How can a small helical protein grip a surface that mixes exposed loop backbone with the side chains of a helix? Backbone groups need hydrogen-bond partners to replace the water they lose on binding, while nonpolar side chains need a close fit. This site on a bacterial acylphosphatase poses both problems.

The target's sequence is MAESLHCYVSGLVQGVCFRAYTQEKARQLGLSGYVRNLADGRVEVLASGDPAQLAELRQWLHQGPPAARVEQVDCQQSEEQPSGGFVVK

The starting design, a 66-residue minibinder, is SREKHLKEMPKLVIKLREKYKNLDTKLRISILNELEDIMMKSPYTEEEVDKMFQEFLKEKLKKMNQ

Co-folded model of the target and the binder:
Amino acid sequence: MAESLHCYVSGLVQGVCFRAYTQEKARQLGLSGYVRNLADGRVEVLASGDPAQLAELRQWLHQGPPAARVEQVDCQQSEEQPSGGFVVK
Amino acid sequence: SREKHLKEMPKLVIKLREKYKNLDTKLRISILNELEDIMMKSPYTEEEVDKMFQEFLKEKLKKMNQ
Repeated sequence: MAESLHCYVSGLVQGVCFRAYTQEKARQLGLSGYVRNLADGRVEVLASGDPAQLAELRQWLHQGPPAARVEQVDCQQSEEQPSGGFVVK
Repeated sequence: SREKHLKEMPKLVIKLREKYKNLDTKLRISILNELEDIMMKSPYTEEEVDKMFQEFLKEKLKKMNQ
């Protein structure tokens, strides 16, 4: 029973390896989806998988990589069901 | 390994951010985003990423003068 979360991360979150760290964390948690940088300076994450692992990813997004300064994480449930692995776009 | 690469990559980014802290923030982030894309494909030494930063900086400054 896979769930999906669609999240937007705000703050000093680009130019800090956010995408690489998110991909690694999501793969460790067995989640599918993607991460990408947005033109407005945010990071977008779509993740699908086990609800407990999604909650762990969501919690991690508030910290981010060591160089990041996360100010806000906005997540919503999503109907999208990405398949395969977790990719950087 | 990917674990080792992921461990080293943010150390390089932090060093670059500190070394170039006096650059315009948007310019610095733009260059770091390009370097991040490159570094995700292969490991690089500190010397290599600093040279790449300087090359991107020269290119961006040249375009600003056009």

The binder meets the site with its first two helices. All structures and binding effects described here are computed, not measured. Each mutant is compared with its parent, the best design up to that point.

## Histidine at 36

What happens on changing glutamate 36 to histidine in the binder's second helix? Predicted affinity decreases. The parent's Glu36 rests against target Cys17 and hydrogen-bonds to its backbone, whereas the mutant cannot be placed reliably. A carboxylate probably suits this loop's backbone amides better than a mostly neutral ring does.

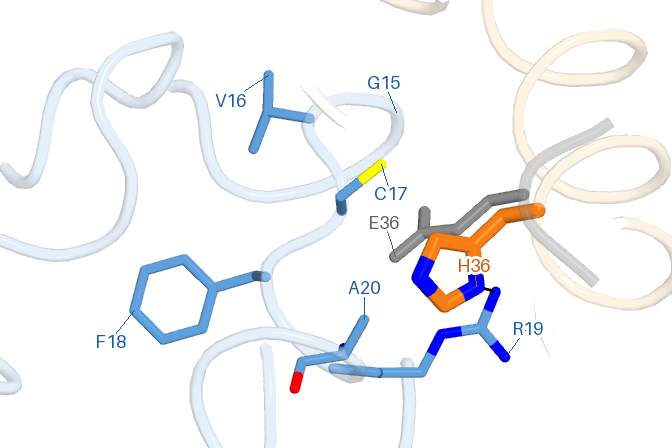
Glutamate 36 to histidine near target Cys17 and Arg19, with the old side chain gray, the new one orange and target residues blue. Each close-up shows one of several predicted models, with close polar atoms joined by dashes; the text follows the consensus of the predictions, so the two can differ.

## Tryptophan at 36

How does changing glutamate 36 to tryptophan compare? It also comes out behind in the prediction, with no dependable binding arrangement. Extra nonpolar surface apparently cannot substitute for the hydrogen bond to target Cys17, and glutamate stays.

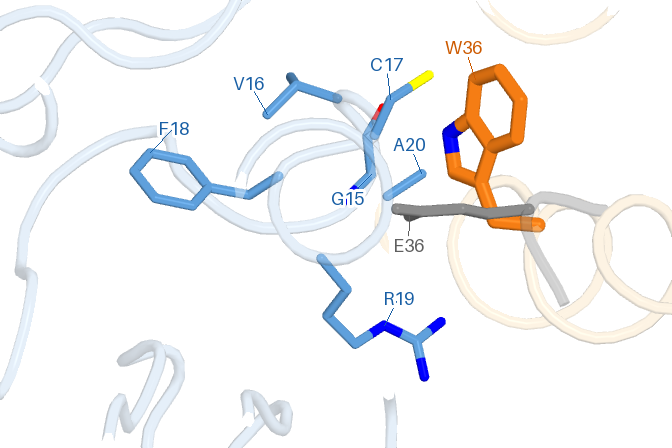
Glutamate 36 to tryptophan beside target residues Gly15 through Ala20.

## Serine at 13

What about valine 13 to serine, in the first helix? The replacement is predicted to be tolerated, with no clear change, so the parent stands. Valine lies against target Cys17, while the smaller serine only grazes Gly15 and Cys17, suggesting that this packing contributes little.

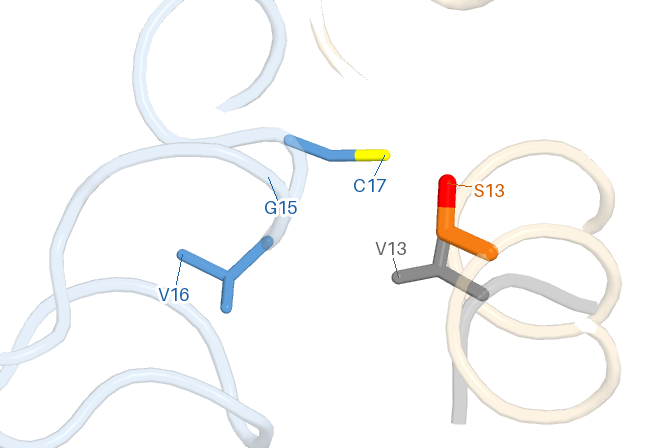
Valine 13 to serine near target Gly15, Val16 and Cys17.

## Threonine at 29

Does changing isoleucine 29 to threonine, in the second helix, matter? Predicted affinity increases, and this mutant becomes the parent. Both side chains sit against target Gln14, but binder Arg17 gains a hydrogen bond to the backbone of target Gly15. The smaller, more polar threonine may suit the neighboring glutamine and let the loop settle closer.

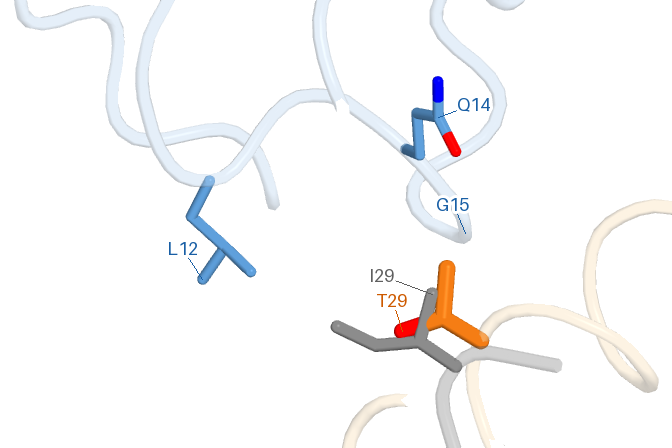
Isoleucine 29 to threonine near target Leu12, Gln14 and Gly15.

## Positions 3 and 17

What follows from changing glutamate 3 to histidine and arginine 17 to phenylalanine, both in the first helix? The pair is expected to reduce affinity sharply and is dropped. No convincing complex emerges. Binder Glu3 has no steady contact, while phenylalanine's ring cannot reproduce arginine's hydrogen bond to target Gly15. That makes position 17 the likelier cause, though neither replacement is tested alone.

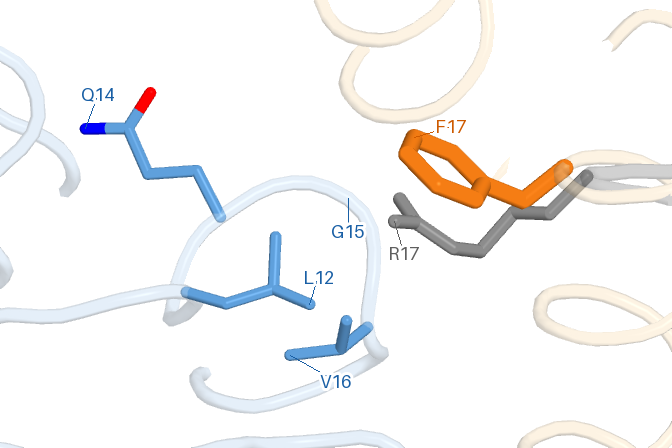
Arginine 17 to phenylalanine, overlaid on the parent's pose, near target Leu12, Gly15 and Val16.

## Positions 10 and 13

How does the first helix respond to proline 10 to isoleucine with valine 13 to tryptophan? The combination is predicted to diminish binding and is not kept. The original residues touch target Tyr21 and Cys17, respectively, but the mutant's placement is uncertain. Two larger side chains may crowd this face.

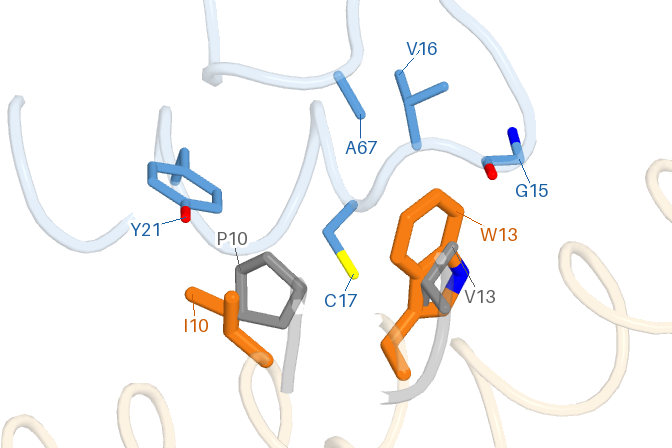
Proline 10 to isoleucine and valine 13 to tryptophan near target Cys17, Tyr21 and Ala67.

## Proline at 40

What does methionine 40 to proline do in the second helix? It is predicted to be damaging, so methionine remains. Met40 covers target Ala20 and Val88, and without it the binder has no well-defined placement. Proline lacks both methionine's reach and the amide hydrogen that helices rely on, and either loss could matter.

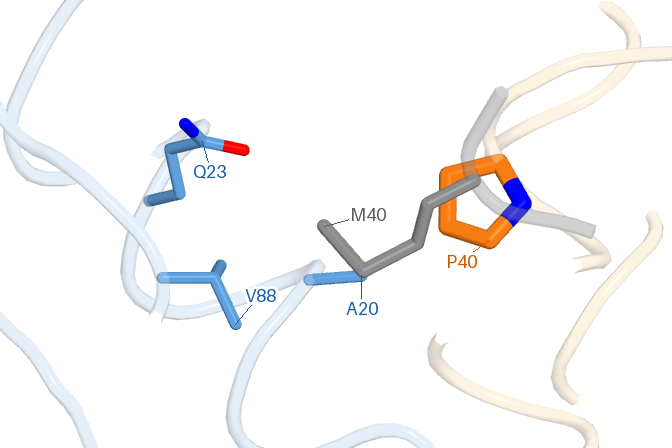
Methionine 40 to proline near target Ala20, Gln23 and Val88.

## Positions 40, 42 and 47

What if methionine 40 to proline comes with serine 42 to glycine in a loop and glutamate 47 to lysine in the third helix? This mutant comes out behind the parent in the prediction, again without a reliable complex. Neither Ser42 nor Glu47 steadily touches the target, so the proline is a plausible explanation.

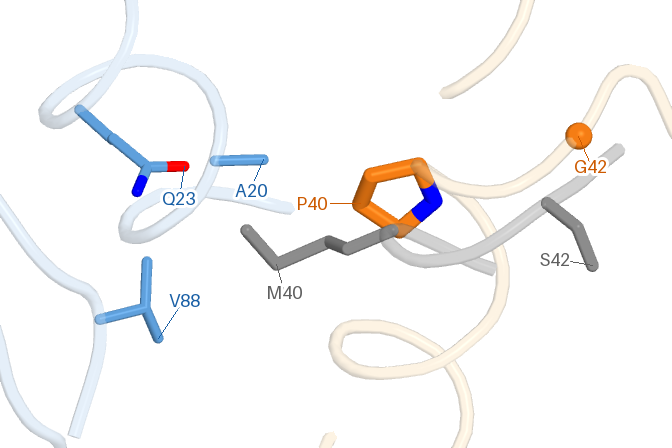
Methionine 40 to proline and serine 42 to glycine, with target Ala20, Gln23 and Val88.

## Tryptophan at 9

How does methionine 9 to tryptophan fare in the first helix? It is predicted to boost binding and is carried forward. Methionine touches target Cys17, while tryptophan also reaches Val16 and hydrogen-bonds to the Gly15 backbone, as its ring NH allows.

The binder shifts as well. Its Leu6 gains contact with target Cys17 and a backbone hydrogen bond to Tyr21, and its Pro10 meets target Pro66. Meanwhile, binder Val13 leaves target Cys17, and binder Arg17 loses its bond to Gly15. The benefit may therefore belong to this whole arrangement.

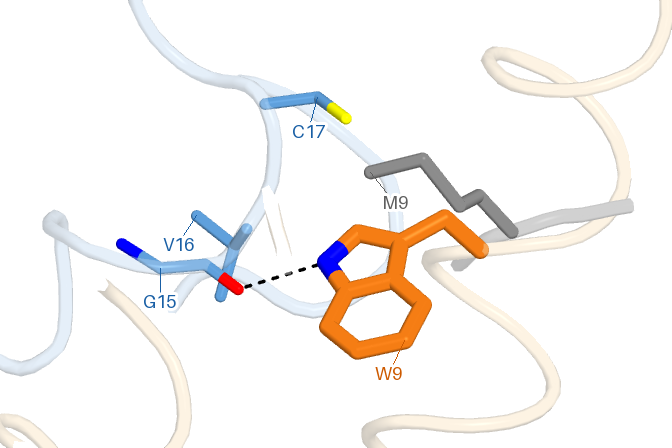
Methionine 9 to tryptophan, with the old binder overlaid on the new pose, near target Gly15, Val16 and Cys17.

## Positions 9 and 46

What comes of pairing tryptophan 9 to methionine with glutamate 46 to methionine in the third helix? Predicted affinity decreases, and the parent is retained. Position 9 keeps only target Cys17, and the binder shifts, separating its Leu6 from target Cys17 and Tyr21. Position 46 makes no steady contact either way, so these first-helix losses are the likelier cause.

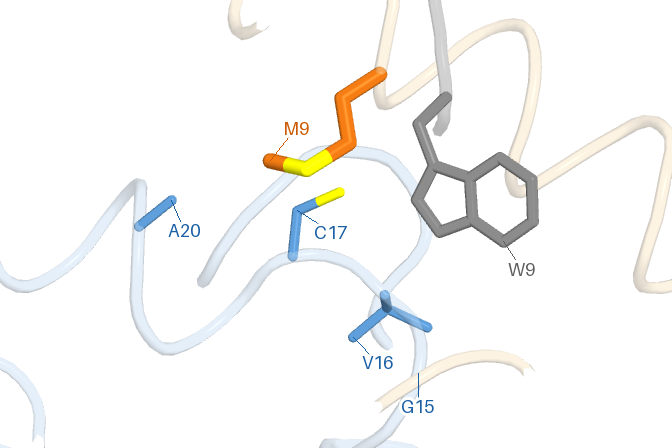
Tryptophan 9 to methionine near target Gly15, Val16, Cys17 and Ala20.

## Positions 6, 10 and 17

What happens when the first helix takes leucine 6 to tyrosine, proline 10 to valine and arginine 17 to serine? The mutant falls far behind in the prediction and is discarded. In the parent, Leu6 and Pro10 both touch target Tyr21, while Arg17 lies against target Leu12 and bonds to the Ala67 backbone. Several supports may fail together, but without a trustworthy structure the blame cannot be divided.

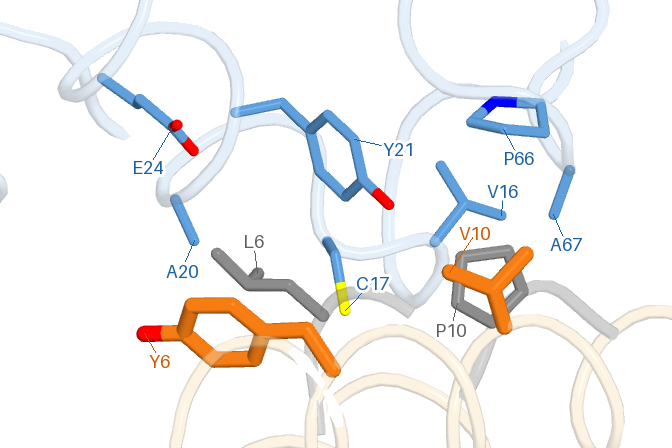
Leucine 6 to tyrosine and proline 10 to valine near target Cys17, Tyr21 and Pro66.

## Positions 9 and 56

And tryptophan 9 to methionine with phenylalanine 56 to lysine, in the third helix? This pair is expected to reduce affinity, leaving the parent in place. Position 9 again gives up target Gly15 and Val16, and binder Val13 and Arg17 lose contacts with target Ala67. Position 56 has no steady target contact, although a charge there could disturb the binder's own packing.

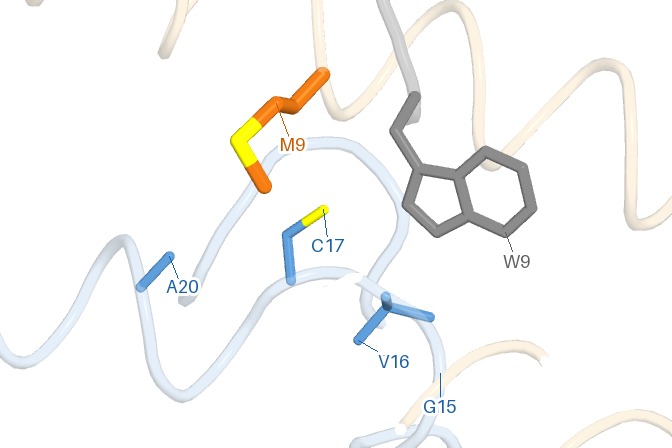
Tryptophan 9 to methionine beside target Gly15, Val16 and Cys17.

## Positions 3 and 7

What is the effect of glutamate 3 to glutamine with lysine 7 to isoleucine, early in the first helix? Together they are predicted to be advantageous, and both enter the parent. The contacts do not explain why. Position 3 still has no steady partner, position 7 still only brushes target Tyr21, and binder Glu36 loses a hydrogen bond to the backbone of target Val16.

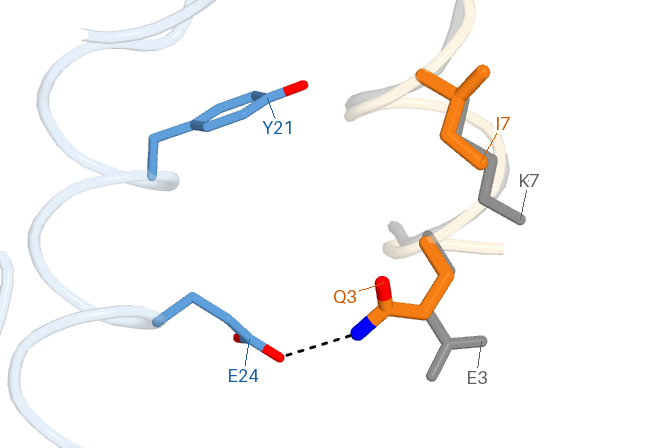
Glutamate 3 to glutamine and lysine 7 to isoleucine, with target Tyr21 and Glu24.

## Tyrosine at 6

How does leucine 6 to tyrosine behave alone? It is predicted to diminish binding, so leucine stays. Tyrosine keeps contact with target Cys17 and Tyr21 and adds Ala20, but the hydrogen bond from position 6's backbone to Tyr21 disappears, as does that from binder Arg2 to target Gln23. The larger ring may nudge the helix out of alignment.

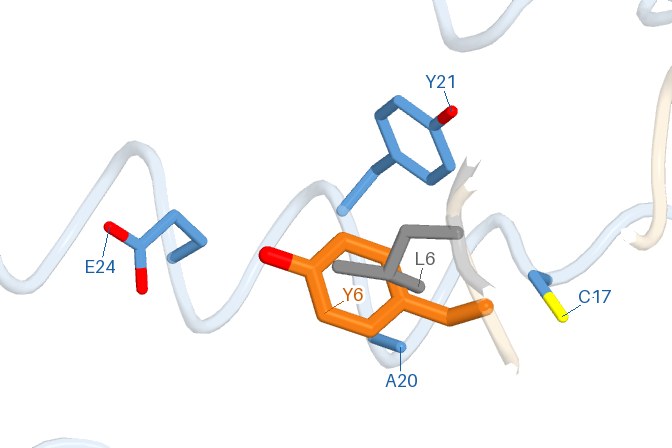
Leucine 6 to tyrosine near target Cys17, Ala20, Tyr21 and Glu24.

## Positions 6, 32 and 36

What results from leucine 6 to arginine, leucine 32 to proline and glutamate 36 to phenylalanine? Predicted affinity decreases steeply, and the mutant, which cannot be positioned with confidence, is set aside. The parent's Glu36 bonds to the backbone of target Gly15 and Cys17 and forms a salt bridge with Arg19, none of which a phenyl ring can do. Proline may also distort the second helix, where Leu32 skims target Gly15, and arginine brings charge to a largely nonpolar contact.

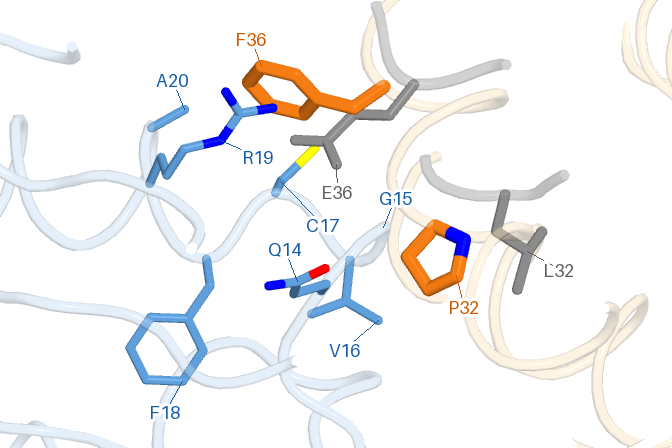
Glutamate 36 to phenylalanine and leucine 32 to proline, overlaid on the parent's pose, near target Gly15, Cys17 and Arg19.

## Positions 9, 10 and 25

What if tryptophan 9 to methionine joins proline 10 to alanine and, in the second helix, threonine 25 to serine? The combination is expected to enhance affinity greatly, and all three are kept. Met9 retains only target Cys17, Ala10 rests on target Tyr21 where proline met Pro66, and Ser25 gives up a faint contact with target Leu12. Binder Arg2 and Leu6 now lie against target Glu24, and Leu6 trades Cys17 for Ala20.

Since the other returns to methionine come out behind, context seems decisive. Alanine favors helices far more than proline and may let the first helix seat better, though no mutant isolates its effect.

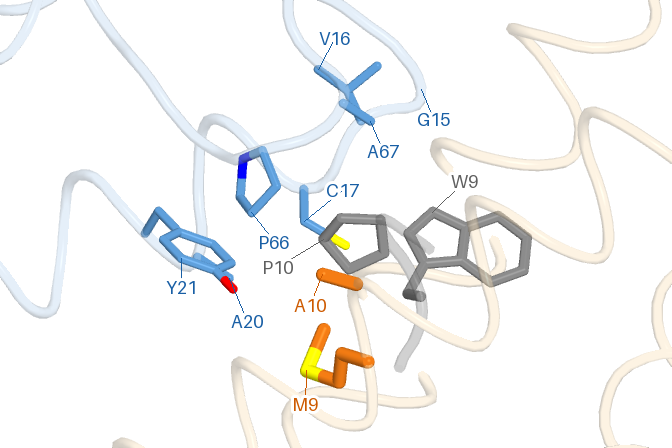
Tryptophan 9 to methionine and proline 10 to alanine near target Cys17, Tyr21 and Pro66.

That mutant is the best design overall, far ahead of the start in the prediction. Its sequence is SRQKHLIEMAKLVIKLREKYKNLDSKLRTSILNELEDIMMKSPYTEEEVDKMFQEFLKEKLKKMNQ

It differs from the start by carrying Gln3, Ile7, Ala10, Ser25 and Thr29.

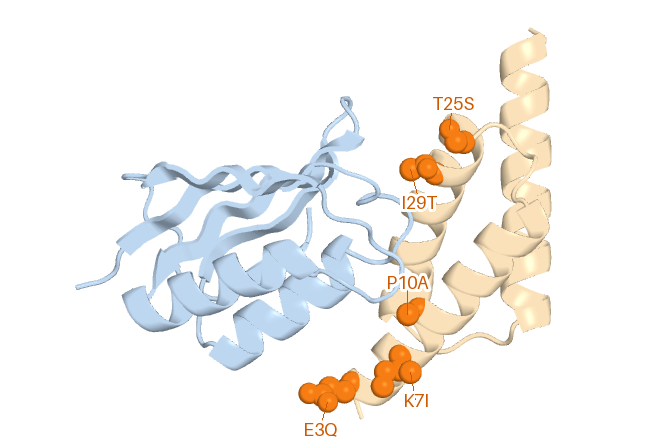
The whole final complex, with the target pale blue, the binder pale orange and side chains that differ from the start as orange spheres.

So what does this target want from a binder? On the second helix, the predictions favor polar partners for the target's backbone and Arg19. Glu36 bonds to the backbone of target Arg19 and Ala20 and, with Asp37, pairs with that arginine's charge. Binder Asn33 hydrogen-bonds to target Gln14, Gly15 and Asn37. Flanking these, threonine is preferred to isoleucine at 29, and the long, nonpolar Met40 covers target Ala20 and Val88.

On the first helix, the best-predicted design sets modest nonpolar side chains at 6, 9, 10 and 14 against target Cys17, Ala20, Tyr21 and Ala67. Binder Arg17 donates a hydrogen bond to the loop backbone, and Arg2 pairs with target Glu24. Position 13 tolerates serine in the starting design, and the choice of methionine or tryptophan at 9 appears to depend on the rest of the binder. The predictions disfavor aromatic rings at 36, tyrosine at 6 and proline at 40, along with the tested combinations that remove Arg17 or enlarge positions 10 and 13 together.